# Tuning a minibinder against a Flavobacterium DUF4488 protein

Our target was a DUF4488 domain-containing protein from Flavobacterium. The site lay mostly across its beta strands, where hydrophobic and aromatic side chains mixed with polar and charged ones.

The target sequence: MKAKFILLFLFVFCWNMHAQVDIQKRFQSDSRKYYIWNKEFEKYELKETEYENTIIDIREIGSKTNGYIVLCMYDNGQVRMHHGSIIEFTQTSEEEGTWLIRSKFMRAKLVYNPKENTITYLYDAEGKRYSKLMIFSVTPDEIPNASLKTVAKTDD

The starting minibinder, 65 residues long: GLVLDLRADDAEAVLGEPHPPGPLEAYVEFQAQRQGVPLDEAALARYVRRARRRLQRMVDRARAA

Predicted complex (target, then binder):
């Protein structure tokens, strides 16, 4: 009789833990390759290889199709920031995930390949094609607890 | 101290993000990492407030122009 209550409590507790998971992922990068689509040769051509720091945050809020992505990258003495809302997630293979993002470039796509330790970022959409692409070499990291607490305290 | 170099062309989109940690927290953390400036919870909060206020002023000036 008391075993029924314990089992029910564990089930409800486990279910609540699953429902409350917000996935927050951060990646560090110390190098990237930048490509632009060449219409004449119909391929992406490498423009630059840069050994500059980037962080890439993926925040999923309740589901894989809800949340946002932020890239902060150092470029020629300045920090550039790309960010947008996640509107779709696709498992493209056993080892690869793809996020479709709405950003100021209209549409962008982010592809994480954990086997290769790369993030591919396609952006600056024109019709059905992304004109720009970056491939980051990445290492997983964590979002600091201080950042999480600070946002909660400063919300007015 | 920490040097923040924010551009106005991203300001409205950055200010509009509702969910922590948001773009400003990531930006401040990235700048602190680059510049070797230690951040605790209180320092992060101060820099984020300063950055948000600066961005809001940039948006306000751009709208008035």
């Amino acid at each position: 009789m008391k075993a029924k209550f314990i089992l029910l409590f564990l089930f409800v507790f486990c279910w609540n833990m699953h429902a409350q998971v917000d996935i927050q992922k951060r990646f560090q990068s110390d190098s990237r390759k930048y490509y632009i689509w060449n219409k004449e040769f119909e391929k992406y051509e490498l423009k630059e290889t840069e050994y500059e720091n980037t962080i890439i945050d993926i925040r999923e809020i309740g589901s894989k199709t809800n949340g946002y992505i932020v890239l902060c990258m150092y470029d020629n003495g300045q920090v550039r920031m790309h960010h947008g809302s996640i509107i779709e997630f696709t498992q493209t293979s056993e080892e690869e995930g793809t996020w479709l993002i709405r950003s100021k470039f209209m549409r962008a796509k982010l592809v994480y390949n954990p086997k290769e330790n790369t993030i591919t970022y396609l952006y600056d959409a024109e019709g059905k094609r992304y004109s720009k692409l970056m491939i980051f070499s990445v290492t997983p990291d964590e979002i600091p607890n201080a950042s999480l607490k600070t946002v909660a305290k400063t919300d007015d | 101290g920490l040097v923040l170099d924010l551009r106005a062309d991203d300001a409205e989109a950055v200010l509009g993000e509702p969910h922590p940690p948001g773009p400003l927290e990531a930006y401040v953390e990235f700048q602190a990492q680059r510049q070797g400036v230690p951040l605790d919870e209180a320092a992060l909060a101060r820099y984020v407030r300063r950055a948000r206020r600066r961005l809001q002023r940039m948006v306000d000036r751009a709208r008035a122009a």

Every structure and outcome here was computed by a predictive model, and none was measured.

## V14->I and E17->Q

Our first mutant, V14->I in the binder's first helix and E17->Q in the following loop, ranked better than the start. Isoleucine kept valine's contact with target M81 and also reached H83. Where glutamate had only grazed the surface, glutamine lay against target Y68 and hydrogen-bonded to S85. The binder shifted, giving up some backbone hydrogen bonds. Either mutation could have helped, and both entered the running best.

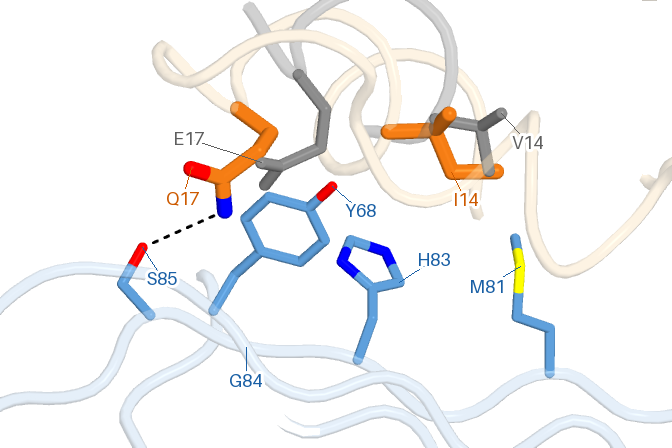
E17->Q and V14->I near target Y68, M81, H83 and S85, with old side chains gray, new ones orange and target residues blue. Dashes in these pictures mark polar contacts in a single prediction; the text goes by what most predictions agree on, which may be fewer bonds.

## D9->L and P20->A

D9->L in a loop, with P20->A in the second helix, scored above the running best. Aspartate had lacked a steady partner, whereas leucine met target M81, plausibly extending the hydrophobic interface. Alanine lost proline's faint touch on target R59. As the binder moved, its Q17 gained a hydrogen bond to target H83. Both mutations were carried forward.

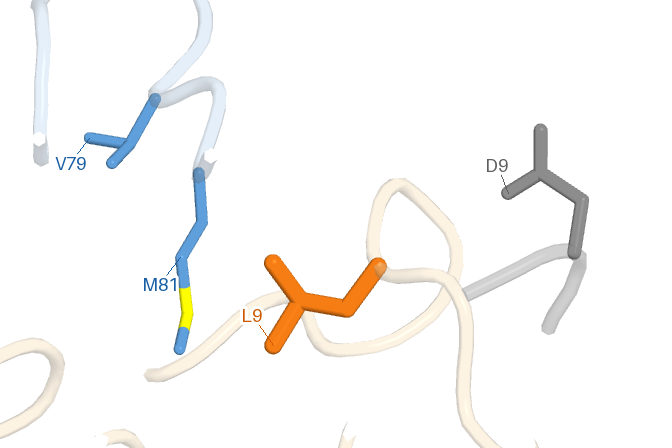
D9->L beside target V79 and M81, with the old binder superimposed on the new pose.

## Q33->E and L44->F

The predicted effect of Q33->E and L44->F, in the second and third helices, was strongly negative. Binder Q33 had hydrogen-bonded to target Q28, while binder L44 had no lasting contact. The mutant could not be placed reliably, so there were no new contacts to explain the drop.

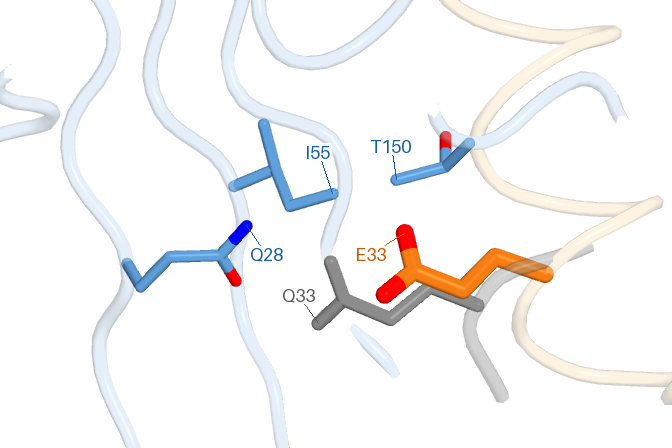
Q33->E with target Q28, I55 and T150.

## P18->I and Q33->L

Pairing the loop mutation P18->I with Q33->L ranked far worse. Leucine could not make the hydrogen bond to target Q28 and only brushed I55, while isoleucine lost proline's light touch on target S85. The binder shifted, and its Q17 let go of target H83. Those polar losses may have contributed.

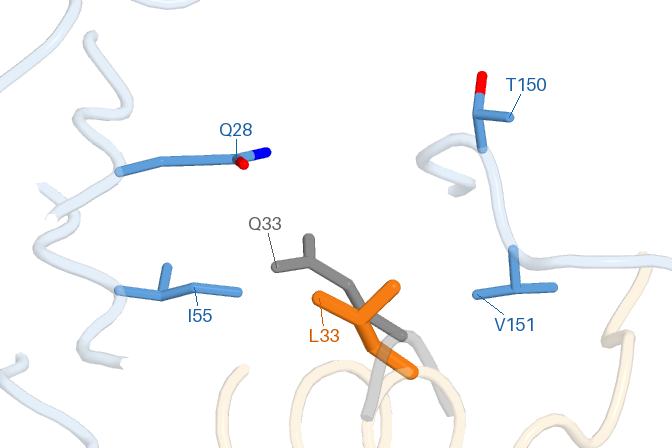
Q33->L among target Q28, I55, T150 and V151.

## L9->M and E12->Q

L9->M, with E12->Q in the first helix, scored far below the running best. Methionine scarcely reached target M81, where leucine had packed, and neutral glutamine gave up a salt bridge to target K104. In the altered pose, binder Q17 also lost its hydrogen bonds, so we had several possible causes.

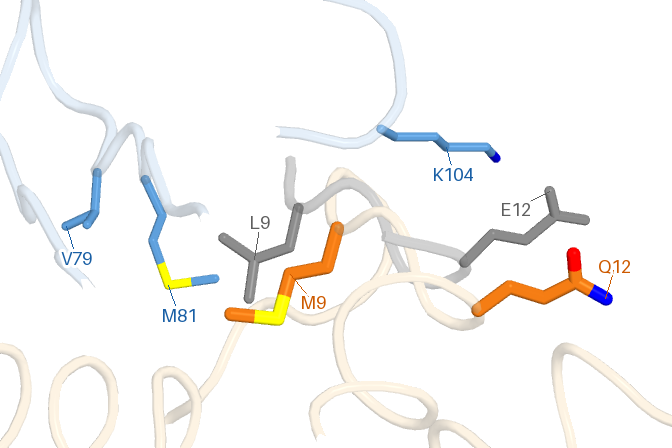
L9->M and E12->Q alongside target V79, M81 and K104.

## E29->L and F30->E

With E29->L and F30->E in the second helix, the design was predicted to bind far worse. Binder E29 had formed a salt bridge with target R26, and binder F30 had nestled among target N53, T54, I55, C72, M73, Y74 and V79. No dependable pose emerged. Putting a charge into that largely nonpolar patch was probably costly, though it was never tested alone.

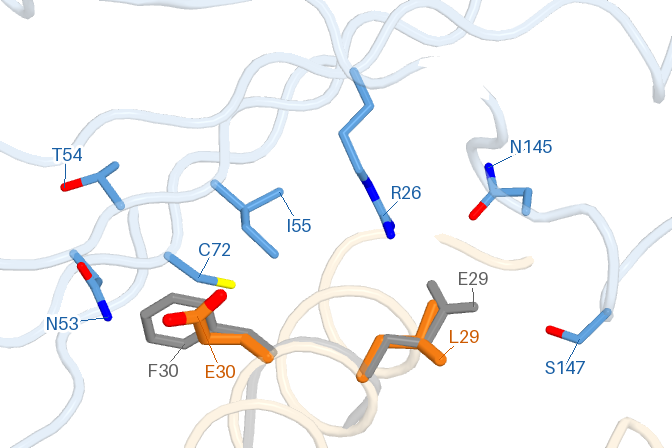
F30->E and E29->L overlaid on the earlier pose, near target R26, N53, I55 and C72.

## L9->F and R34->I

L9->F, with R34->I in the second helix, ranked about level with the running best and was not kept. Phenylalanine covered target M81, as leucine had. Isoleucine retained arginine's contact with target Y74 but not V79. Both positions seemed to tolerate these hydrophobic replacements, unless opposing effects cancelled.

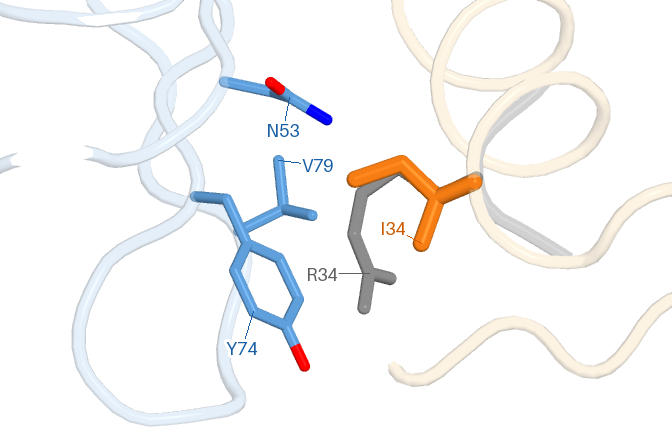
R34->I beside target N53, Y74 and V79.

## I14->S and P23->F

I14->S, with P23->F in the second helix, had a large negative predicted effect. Serine traded packing against target M81 and H83 for a hydrogen bond to H83. Phenylalanine touched target M81 and H83 but abandoned proline's contacts with Y68 and V70, perhaps because the ring fitted poorly there. Binder Q17 and H19 lost hydrogen bonds too.

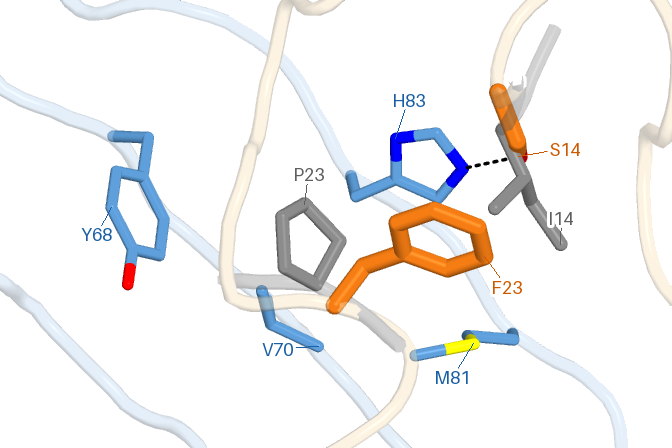
P23->F and I14->S with target Y68, V70, M81 and H83.

## Y27->A and F30->E

The mutant carrying Y27->A and F30->E ranked far worse. Binder Y27 had rested on target V79 and M81, next to the patch covered by binder F30. Without these rings on the second helix, the binder's placement became uncertain. This echoed the earlier F30->E mutant, again with an accompanying mutation clouding the cause.

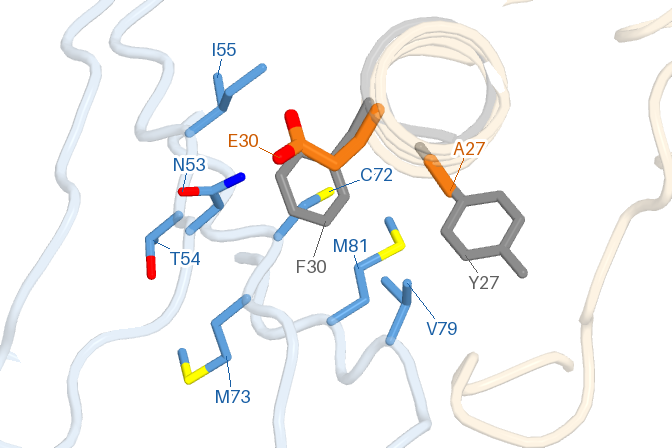
F30->E and Y27->A overlaid on the earlier pose, near target I55, C72, V79 and M81.

## A13->T and R34->W

A13->T in the first helix, together with R34->W, scored far below the running best. Threonine pressed against target H83, which alanine had only skimmed, and tryptophan added target N53 to arginine's Y74 and V79. However, the binder moved, and its Q33 lost the hydrogen bond to target Q28. The added bulk may have disturbed the fit.

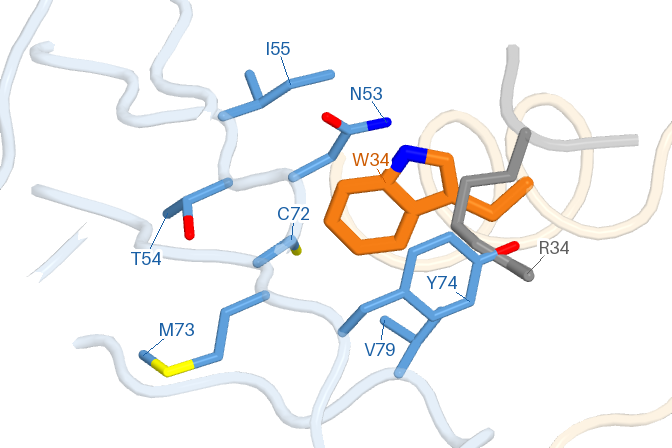
R34->W near target N53, Y74 and V79.

## E29->W and Q33->H

The predicted effect of E29->W and Q33->H was roughly neutral, and the running best stayed. Tryptophan replaced the salt bridge to target R26 with packing against R26 and I55, while histidine lost the hydrogen bond to target Q28. The new packing, or removing a negative charge near target D57, may have offset those losses.

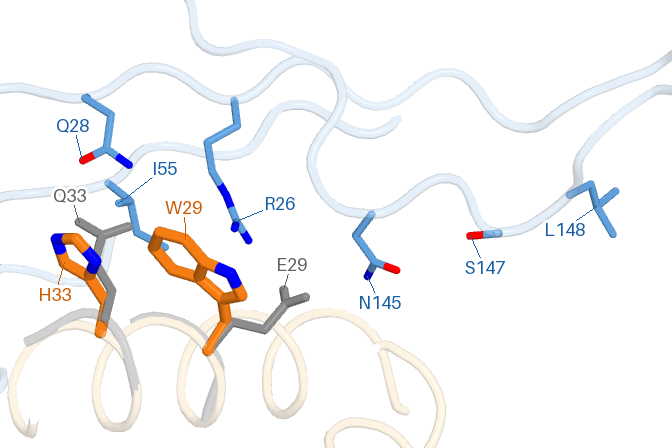
E29->W and Q33->H with target R26, Q28 and I55.

## Y27->W and Q33->F

Y27->W with Q33->F was predicted to bind far worse. Tryptophan kept target M81 but exchanged V79 for C72. Phenylalanine dropped the hydrogen bond to target Q28 and leaned on N53 and L148. The pose changed, suggesting that the larger rings did not suit the existing arrangement.

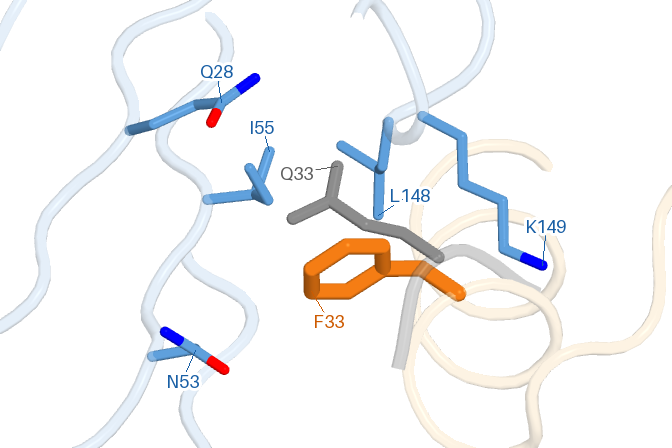
Q33->F among target Q28, N53, I55 and L148.

## Q17->D and H19->D

The loop mutations Q17->D and H19->D ranked far worse. Glutamine had hydrogen-bonded to target H83 and S85. Histidine had lain against target I61, G67 and Y68, bonding to the G67 backbone. In the shifted pose, only a faint touch between binder D19 and target I61 remained. Short, charged aspartates apparently could not supply the same reach and packing.

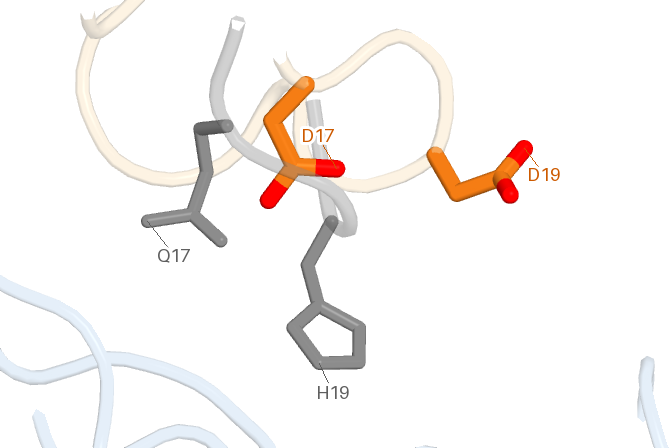
H19->D and Q17->D, with the old binder superimposed on the new pose and no target residue near enough to draw.

## I14->Y and Q17->H

For I14->Y and Q17->H, the predicted effect was sharply negative. Tyrosine held target H83 but lost M81. Histidine settled against target Y68 and H83 without glutamine's hydrogen bonds to H83 and S85. Aromatic contact seemed a poor substitute here, though we could not separate the mutations.

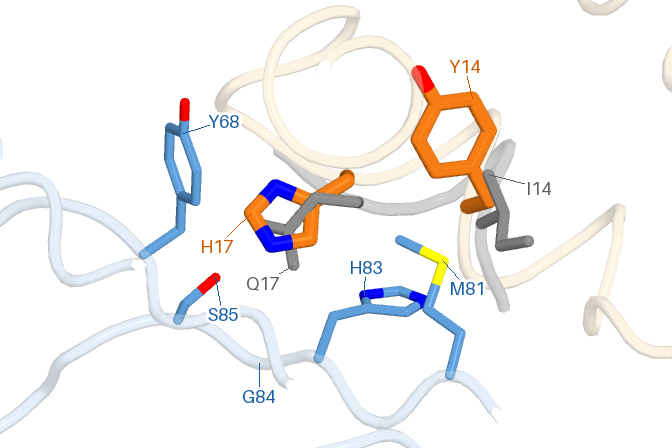
Q17->H and I14->Y near target Y68, M81, H83 and S85.

## A8->L and R34->A

A8->L in a loop, with R34->A, scored below the running best. Leucine firmed up a marginal contact with target Q78, while the new alanine kept target Y74 but lost V79. Isoleucine at binder position 34 had lost that same contact in a level-ranking mutant, so the contacts did not readily explain this decline.

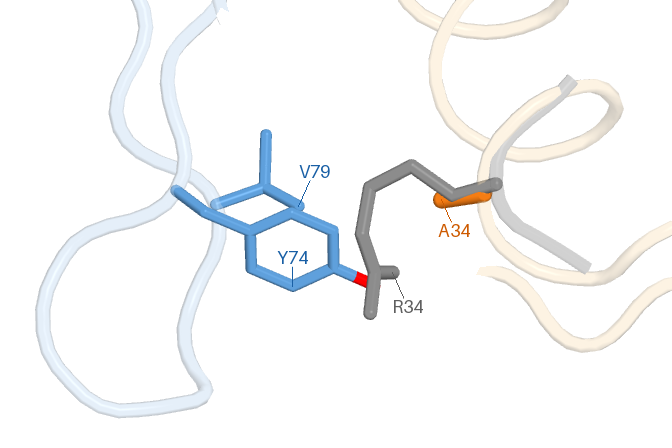
R34->A beside target Y74 and V79.

## P23->I and Y27->L

P23->I with Y27->L was predicted to bind better and became the running best. Isoleucine preserved proline's contacts with target Y68, V70 and H83 and added M81. Leucine stayed on target M81 while releasing V79. Elsewhere, binder A8 and L9 gained target Q78 and R80 respectively, though some contacts went, including binder I14 with target M81. Branched aliphatic side chains may have fitted these strands better, but the credit belonged to the pair.

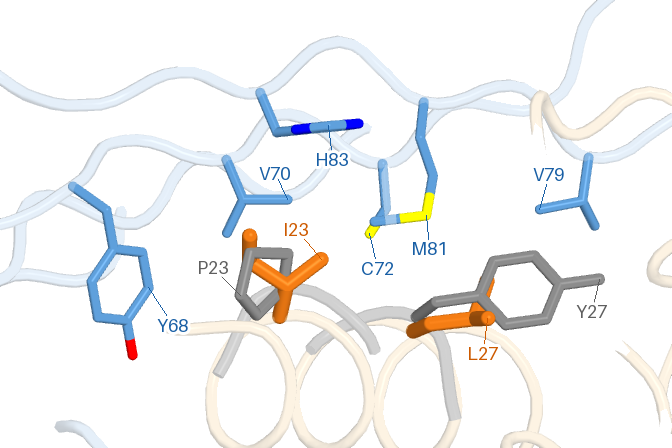
P23->I and Y27->L with target Y68, V70, V79, M81 and H83.

## What the target favored

That last mutant was the overall best. Carrying D9->L, V14->I, E17->Q, P20->A, P23->I and Y27->L, it ranked far better than the start and had a confidently predicted interface.

The final sequence: GLVLDLRALDAEAILGQPHAPGILEALVEFQAQRQGVPLDEAALARYVRRARRRLQRMVDRARAA

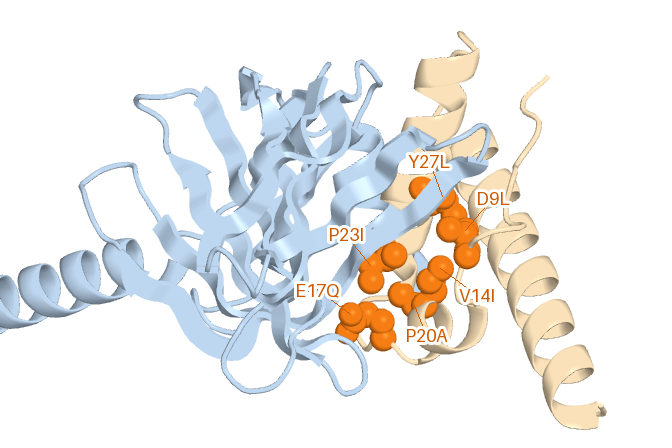
The final complex, with the target pale blue, the binder pale orange and side chains that differ from the start as orange spheres.

So what did the predictions favor? Around target M81 and H83, they favored medium-sized hydrophobic side chains: leucine at binder positions 9 and 27, and isoleucine at 14 and 23. They favored keeping the binder's aromatic F30 against target I55, C72, M73 and V79, and a glutamine at binder position 17 that could hydrogen-bond to target H83 and S85.

Around that core, binder H19 met target Y68, and binder E29, Q33 and R34 made polar links to target R26, Q28 and E52 respectively. Those polar positions were replaceable in certain pairings.

Because mutations always came in pairs, the warnings remained inferences. The predictions disfavored acidic side chains at binder positions 17, 19 and 30, serine or tyrosine at 14, and added bulk that gained local contacts while displacing the binder and breaking its hydrogen bonds.